Client: How does a nanobody grip a helical surface where leucine and valine side chains lie among charged and polar ones? My target is a tetratricopeptide repeat protein from Oscillatoriophycideae.

The target sequence is: MAACNNAETLAPNDLNIKDSRGLVRALTGDNKGAIEDFQAFIQGTNNREAEERRQSWINDLENNQNPFTSEELDKLKKESESN

The starting nanobody is: QVQLQESGGGLVQAGGSLRLSCAASAAIFAYKVMGWYRQAPGKERAAAAAADRGGVDRAADSVKGRFTISRDNAKNTVYLQMNSLKPEDTAVYYCAALTSGDSASLYWGQGTQVTVSS

Predicted starting complex, target first:
């Protein structure tokens, strides 16, 4: 059903809002909602590393596994220290 | 320089309440998911609650109905209201900020101890 024009409703800020909501959902157990939000982010981003990261998180969520393991959290922390 | 600072931990009786606070710099607060993690003895750090800037606030299923996260955007502060506390809620609670978008990153606070006695 092509009732909506999705490409025209996703501005860069909307993608970041989707990504942020996806994080909140993934952290707190709404795996389906998180997957939807991360997929929307992937469709809108030009950054291959960001795309791959969300795809990895999606894969874990699809298998009912926590993508934010101690290893993943350490990786994210290390990246913030480099910036 | 500490960019996240927790307060409000302590000792409380089972059934009691505590309110944790996390003050953040304006830069971290503006575009980050804010959350509370906890780490009980012998367990991995796990998210208890998270909130984004858009008003999406959620608690993990294990504490749903008892813990509420909220944000005060004017003070760059996030709170965790913990009600009906149980001994199994005993943990170090960490404030965390996660960025979204192309650059993913994570900032942690130092942690605050919450101890729930029976």

Consultant: It has to cover the greasy patches while leaving nearby polar groups with partners or access to water. Every structure and change in binding here is computed rather than measured. Numbering runs sequentially along each chain, not by an antibody scheme. Substitutions are always in the binder, and each design is compared with its parent sequence, the best so far.

Client: How would you categorise L106D, in CDR3?

Consultant: Strongly affinity-reducing, by prediction. L106 lies against target L73 and L76, and its backbone hydrogen-bonds to L76 and S80. The aspartate design has no reliable pose, plausibly because burying a charge against leucines is costly.

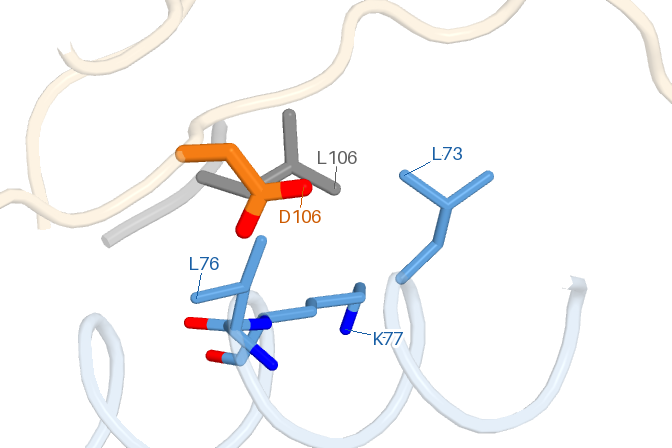
L106D overlaid on the parent pose near target L73, L76 and K77, with the old side chain gray, the new one orange and target residues blue. The close-ups each come from a single predicted structure, whose polar contacts are dashed; the text goes by what most predictions agree on, which may be fewer bonds.

Client: Is A104L/S105R a better binder than the parent sequence?

Consultant: Yes, it is predicted to be better, and it becomes the parent sequence. In CDR3, A104 touches target R53, whereas leucine reaches W57 and L76. R105 keeps the serine's contact with target S80 and adds N83. Extra hydrophobic burial may outweigh a lost hydrogen bond from binder S100 to target S20, but neither substitution is tested alone.

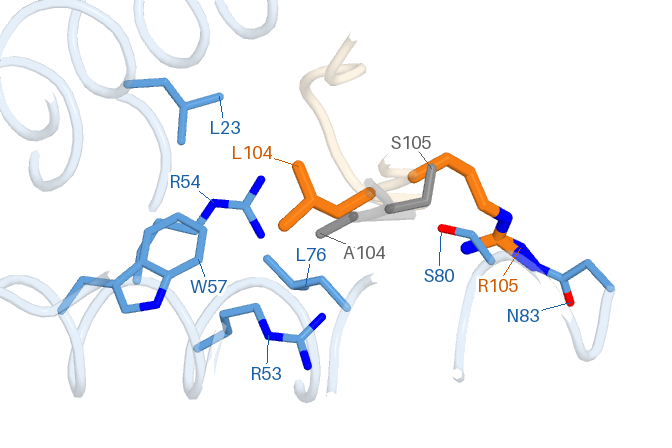
A104L/S105R with target R53, W57, L76, S80 and N83.

Client: Is D102N bad news for binding?

Consultant: No, the prediction is neutral, and the parent sequence stays. Either side chain at this CDR3 position hydrogen-bonds to target T45 and rests on target N47 and A50, so the charge seems dispensable.

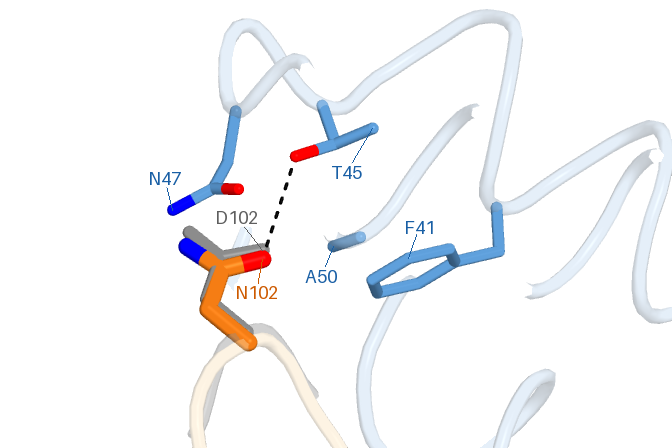
D102N beside target T45, N47 and A50.

Client: My colleague thinks V33W binds more poorly than the parent sequence. Is that true?

Consultant: Yes, much more poorly in the model. V33, in CDR1, fits against target S20, L23 and V24. Tryptophan loses L23, and binder R58 ends up near the like charge of target R25. New framework contacts suggest that the bulky ring shifts the whole nanobody.

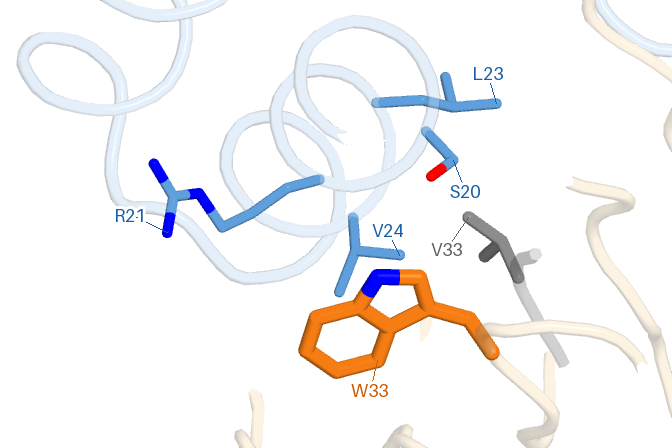
V33W against target S20, L23 and V24.

Client: Would swapping to V33I/R58H improve our hit?

Consultant: No, it is a large predicted setback. Isoleucine loses the valine's contact with target V24. In CDR2, R58 stretches across target V24, R25 and T28, hydrogen-bonding to T28, while the shorter histidine keeps only V24. Either loss could contribute.

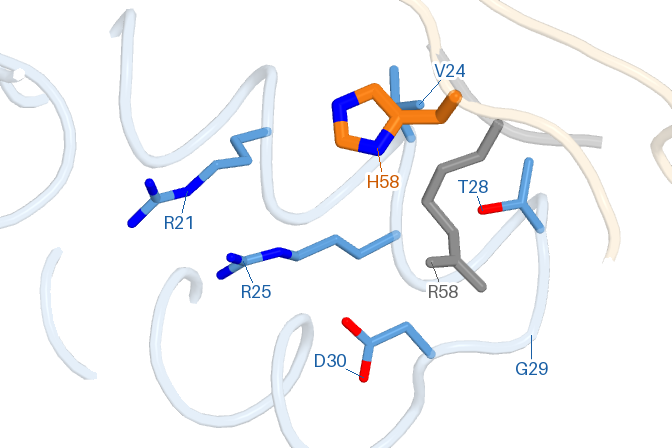
R58H, from V33I/R58H, near target V24, R25 and T28.

Client: Which category does D52T/R53P fall into?

Consultant: Affinity-enhancing in the predictions, so it becomes the parent sequence. In CDR2, D52 touches target S20, and threonine adds V24, a natural partner for its methyl group. Binder position 53 makes no lasting contact as arginine or proline, though proline may stiffen the loop. Binder S100 also regains its bond to target S20, and L104 gains target R53 and R54. The pair shares the credit.

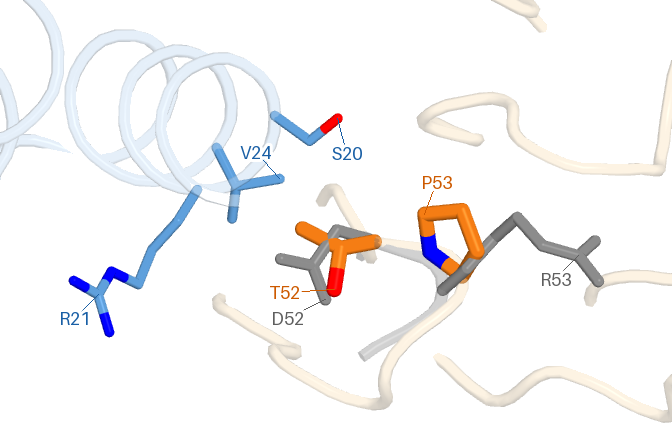
D52T/R53P near target S20, R21 and V24.

Client: Does R58W/L106F make a better binder?

Consultant: No, a far poorer one is expected. W58 covers target V24, L27 and T28 but gives up the arginine's hydrogen bonds to T28, and F106 loses target L73. Both rings may fit awkwardly here.

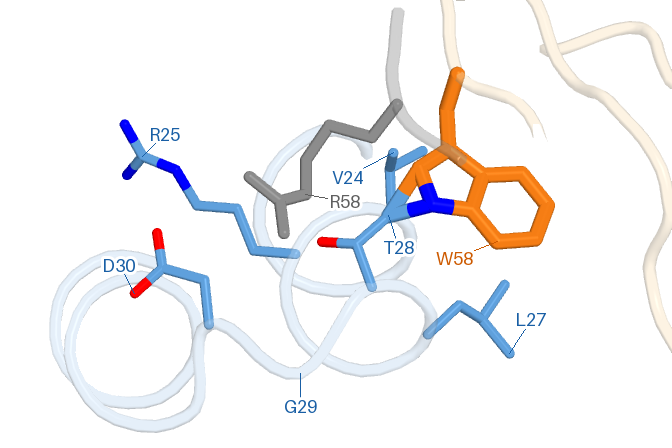
R58W, from R58W/L106F, near target V24, L27 and T28.

Client: Does S100L/D102N spell trouble?

Consultant: Yes, predicted binding suffers. The CDR3 residue S100 hydrogen-bonds to target S20 and the backbone of N16. Leucine trades those bonds for contacts including target L23, F38 and W57, while N102 loses its bond to target T45. Since D102N alone is neutral in an earlier parent, leucine is the likelier cause.

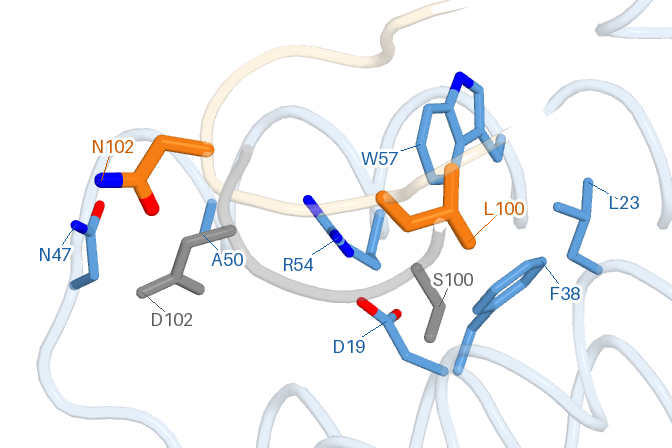
S100L/D102N among target D19, L23, F38, N47, A50 and W57.

Client: Is my colleague right that S100T weakens binding?

Consultant: Yes, according to the model. Threonine keeps the hydrogen bond to target S20 and adds contact with L23, but loses the bond to the N16 backbone. Its extra methyl group probably hampers placement of the hydroxyl.

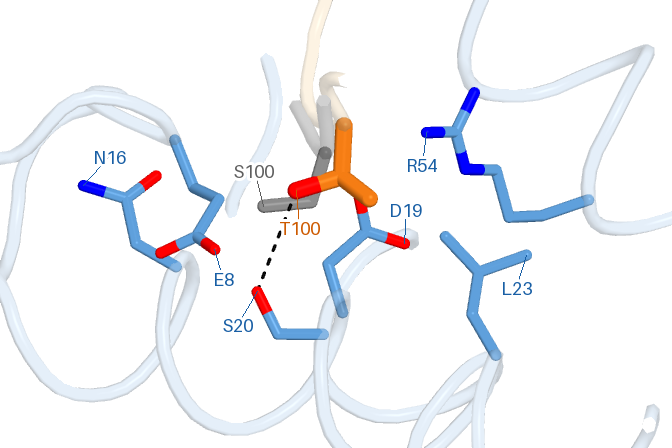
S100T near target N16, D19, S20 and L23.

Client: Would moving to L106A be an improvement?

Consultant: No, it is a computed setback. Alanine retains target L76 and the backbone bond to S80 but cannot reach L73, which suggests that the leucine's length matters.

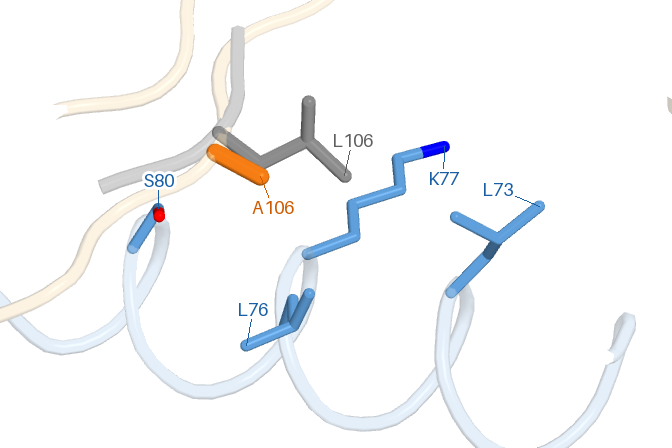
L106A facing target L73, L76 and S80.

Client: How do you classify T99S/G101I?

Consultant: As sharply affinity-reducing in the model. In CDR3, T99 only grazes target L23, and serine makes no lasting contact. G101 bonds through its backbone to target D19 and R54, whereas isoleucine loses both and touches N16 instead. Neighbouring hydrogen bonds to target N16 and T45 also go. The loop may need glycine's flexibility, though the substitutions are not separated.

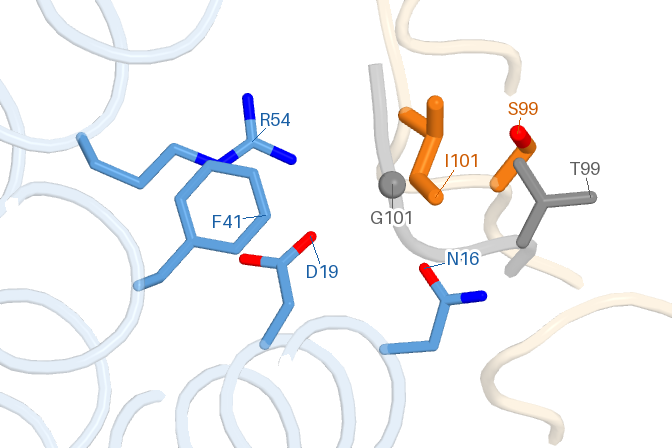
T99S/G101I with target N16, D19 and R54.

Client: Is A30R/T99P the better binder of it and the parent sequence?

Consultant: No, it is predicted to be much poorer. Position 30, in CDR1, has no steady contact either way, and P99 merely brushes target L23 and L76. However, binder S100 loses its bonds to target N16 and S20, so proline may distort the loop next to it.

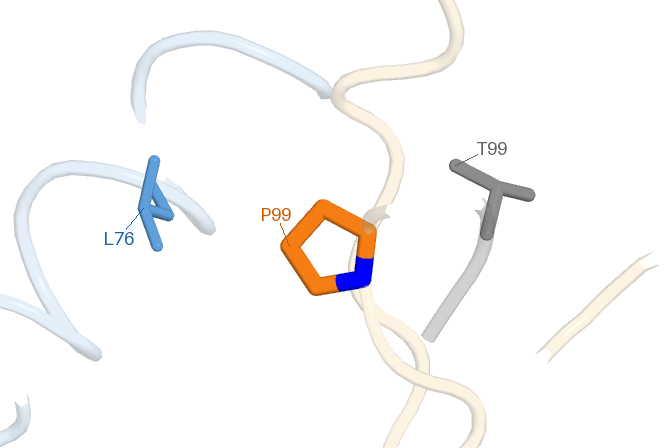
T99P, from A30R/T99P, near target L76.

Client: Is A50I/R105N bad news?

Consultant: Yes, modelled binding suffers badly. Binder A50, in CDR2, touches target V24, and isoleucine adds L27 and T28. N105 keeps target S80 and hydrogen-bonds to N83. Despite these gains, binder T52 comes away from target S20 and V24, so isoleucine may be wedging CDR2 off the helix.

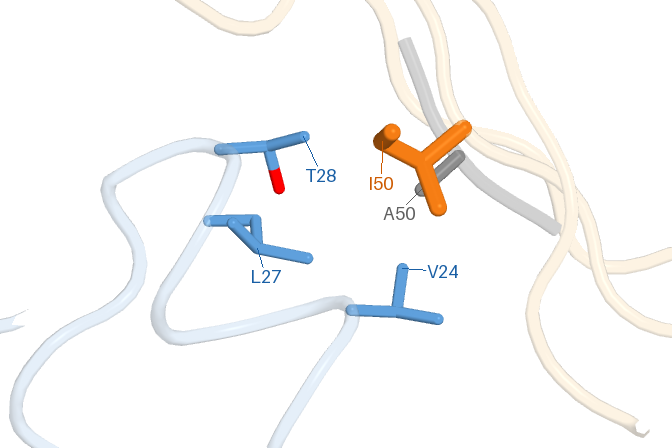
A50I, from A50I/R105N, against target V24, L27 and T28.

Client: My colleague expects L98I to bind less well. Do you agree?

Consultant: Yes, the prediction supports your colleague. L98, in CDR3, sits firmly on target L23, while isoleucine only skims L23 and L27. Branching closer to the backbone seems to suit this spot less well.

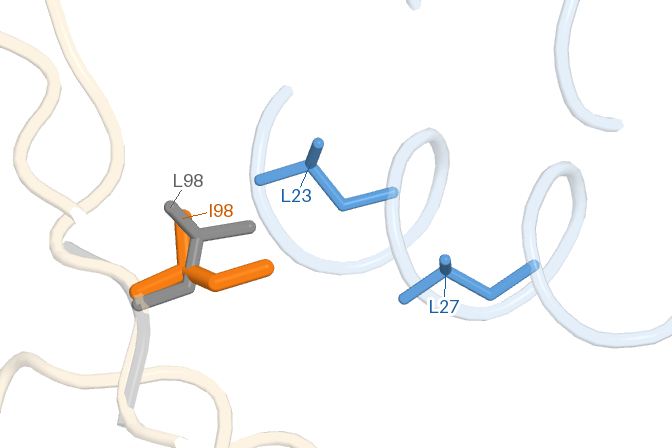
L98I beside target L23 and L27.

Client: Would switching to S103Y improve our hit?

Consultant: Yes, it is a predicted improvement and becomes the parent sequence. S103, in CDR3, has no steady target contact, and tyrosine only just reaches target N47. The contacts do not explain the gain.

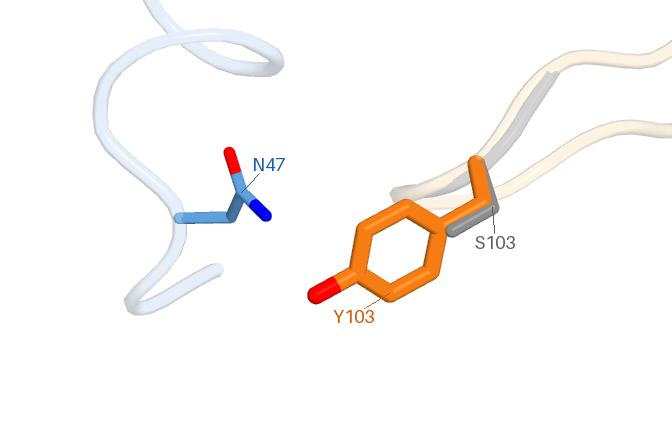
S103Y near target N47.

Client: What category is A51V/L106F?

Consultant: Affinity-reducing, as computed. Position 51, in CDR2, scarcely meets target V24 with either residue. F106 keeps target L73 and L76 and adds K77, while binder V56 loses target R21. Both phenylalanine designs fall short, but each carries another substitution, so the ring's role is uncertain.

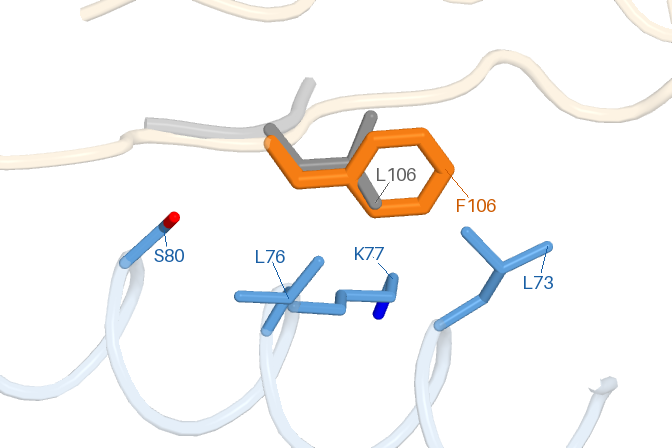
L106F, from A51V/L106F, with target L73, L76, K77 and S80.

Client: With Y103 in place, does S100T give a better binder?

Consultant: No, a poorer one is predicted again. Threonine still touches target D19 and S20, but this time makes neither of the serine's hydrogen bonds.

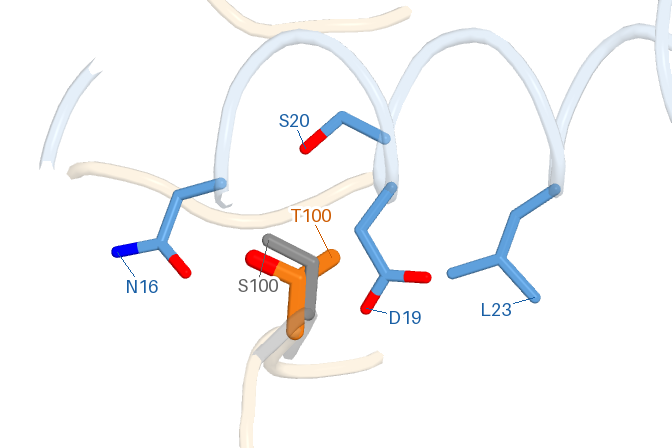
S100T beside target N16, D19 and S20.

Client: Is V56F/S100T bad for binding?

Consultant: Yes, expected binding drops. In CDR2, phenylalanine extends the valine's contact with target R21 to V24 and R25. T100 bonds to target S20 but misses the N16 backbone. S100T is unfavorable alone, so I can only say that F56 does not rescue it.

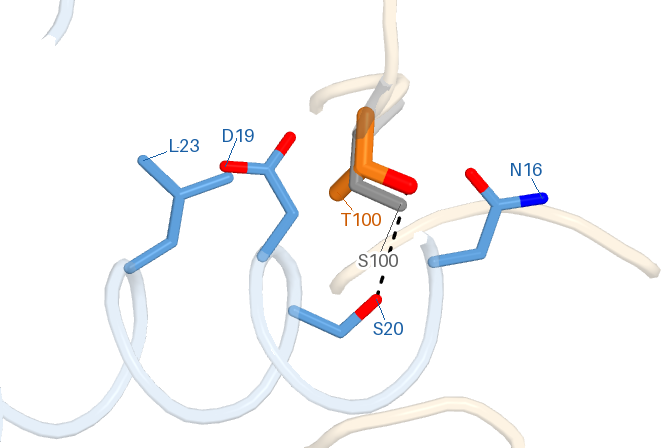
S100T, from V56F/S100T, near target N16, D19, S20 and L23.

Client: Is it true, as my colleague thinks, that L98I/S100T trails the parent sequence?

Consultant: Yes, it is predicted to bind more weakly, as is each substitution alone. I98 does hold target L23 here, but T100 again lacks the bond to target N16, and framework Y37 loses target L73.

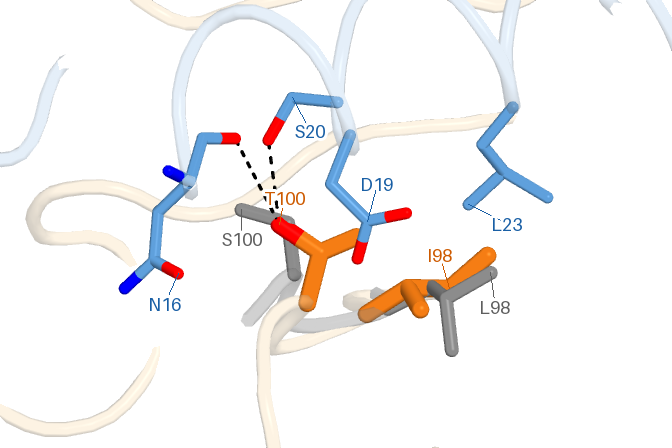
L98I/S100T with target N16, D19, S20 and L23.

Client: Which design comes out best overall?

Consultant: The one carrying D52T/R53P/S103Y/A104L/S105R. It has a confidently modelled interface and is predicted to bind far better than the starting nanobody.

Its sequence is: QVQLQESGGGLVQAGGSLRLSCAASAAIFAYKVMGWYRQAPGKERAAAAAATPGGVDRAADSVKGRFTISRDNAKNTVYLQMNSLKPEDTAVYYCAALTSGDYLRLYWGQGTQVTVSS

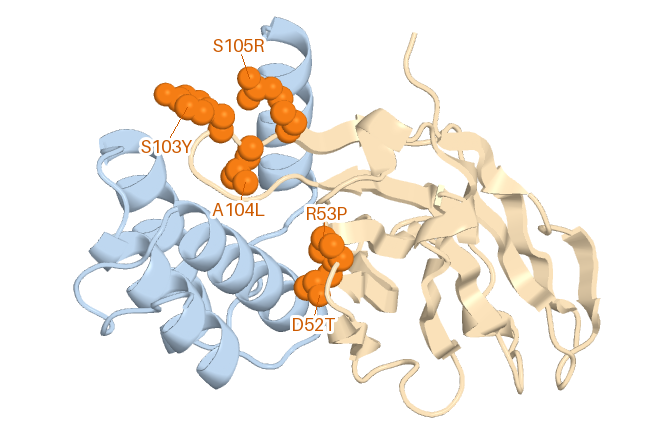
The final complex, with the target pale blue, the binder pale orange and side chains that differ from the start as orange spheres.

Client: So what does this target want from a binder?

Consultant: The predictions favor closely fitted aliphatic side chains on its hydrophobic patches: binder V33 and L98 on target L23, L104 on target W57 and L76, and L106 on target L73 and L76. Framework Y37, A47 and W108 complete the cover over target L27, L73 and K77.

Around target V24, they favor small residues such as binder A50 and T52, with the long R58 reaching target T28. In CDR3, they favor serine at 100 for target N16 and S20, glycine at 101 for target D19 and R54, and aspartate or asparagine at 102 for target T45. Binder Y103 is favored for unclear reasons, and P53 and R105 only as members of pairs.

They disfavor a negative charge or a shortened side chain at 106, a bulky ring at 33, and branching next to the backbone at 98 or 100. Proline at 99, bulk at 50 or 101, and replacing R58 are suspect too, though seen only in combinations. Extra contact is a poor guide to predicted affinity when it comes at the cost of the existing hydrogen bonds and fit.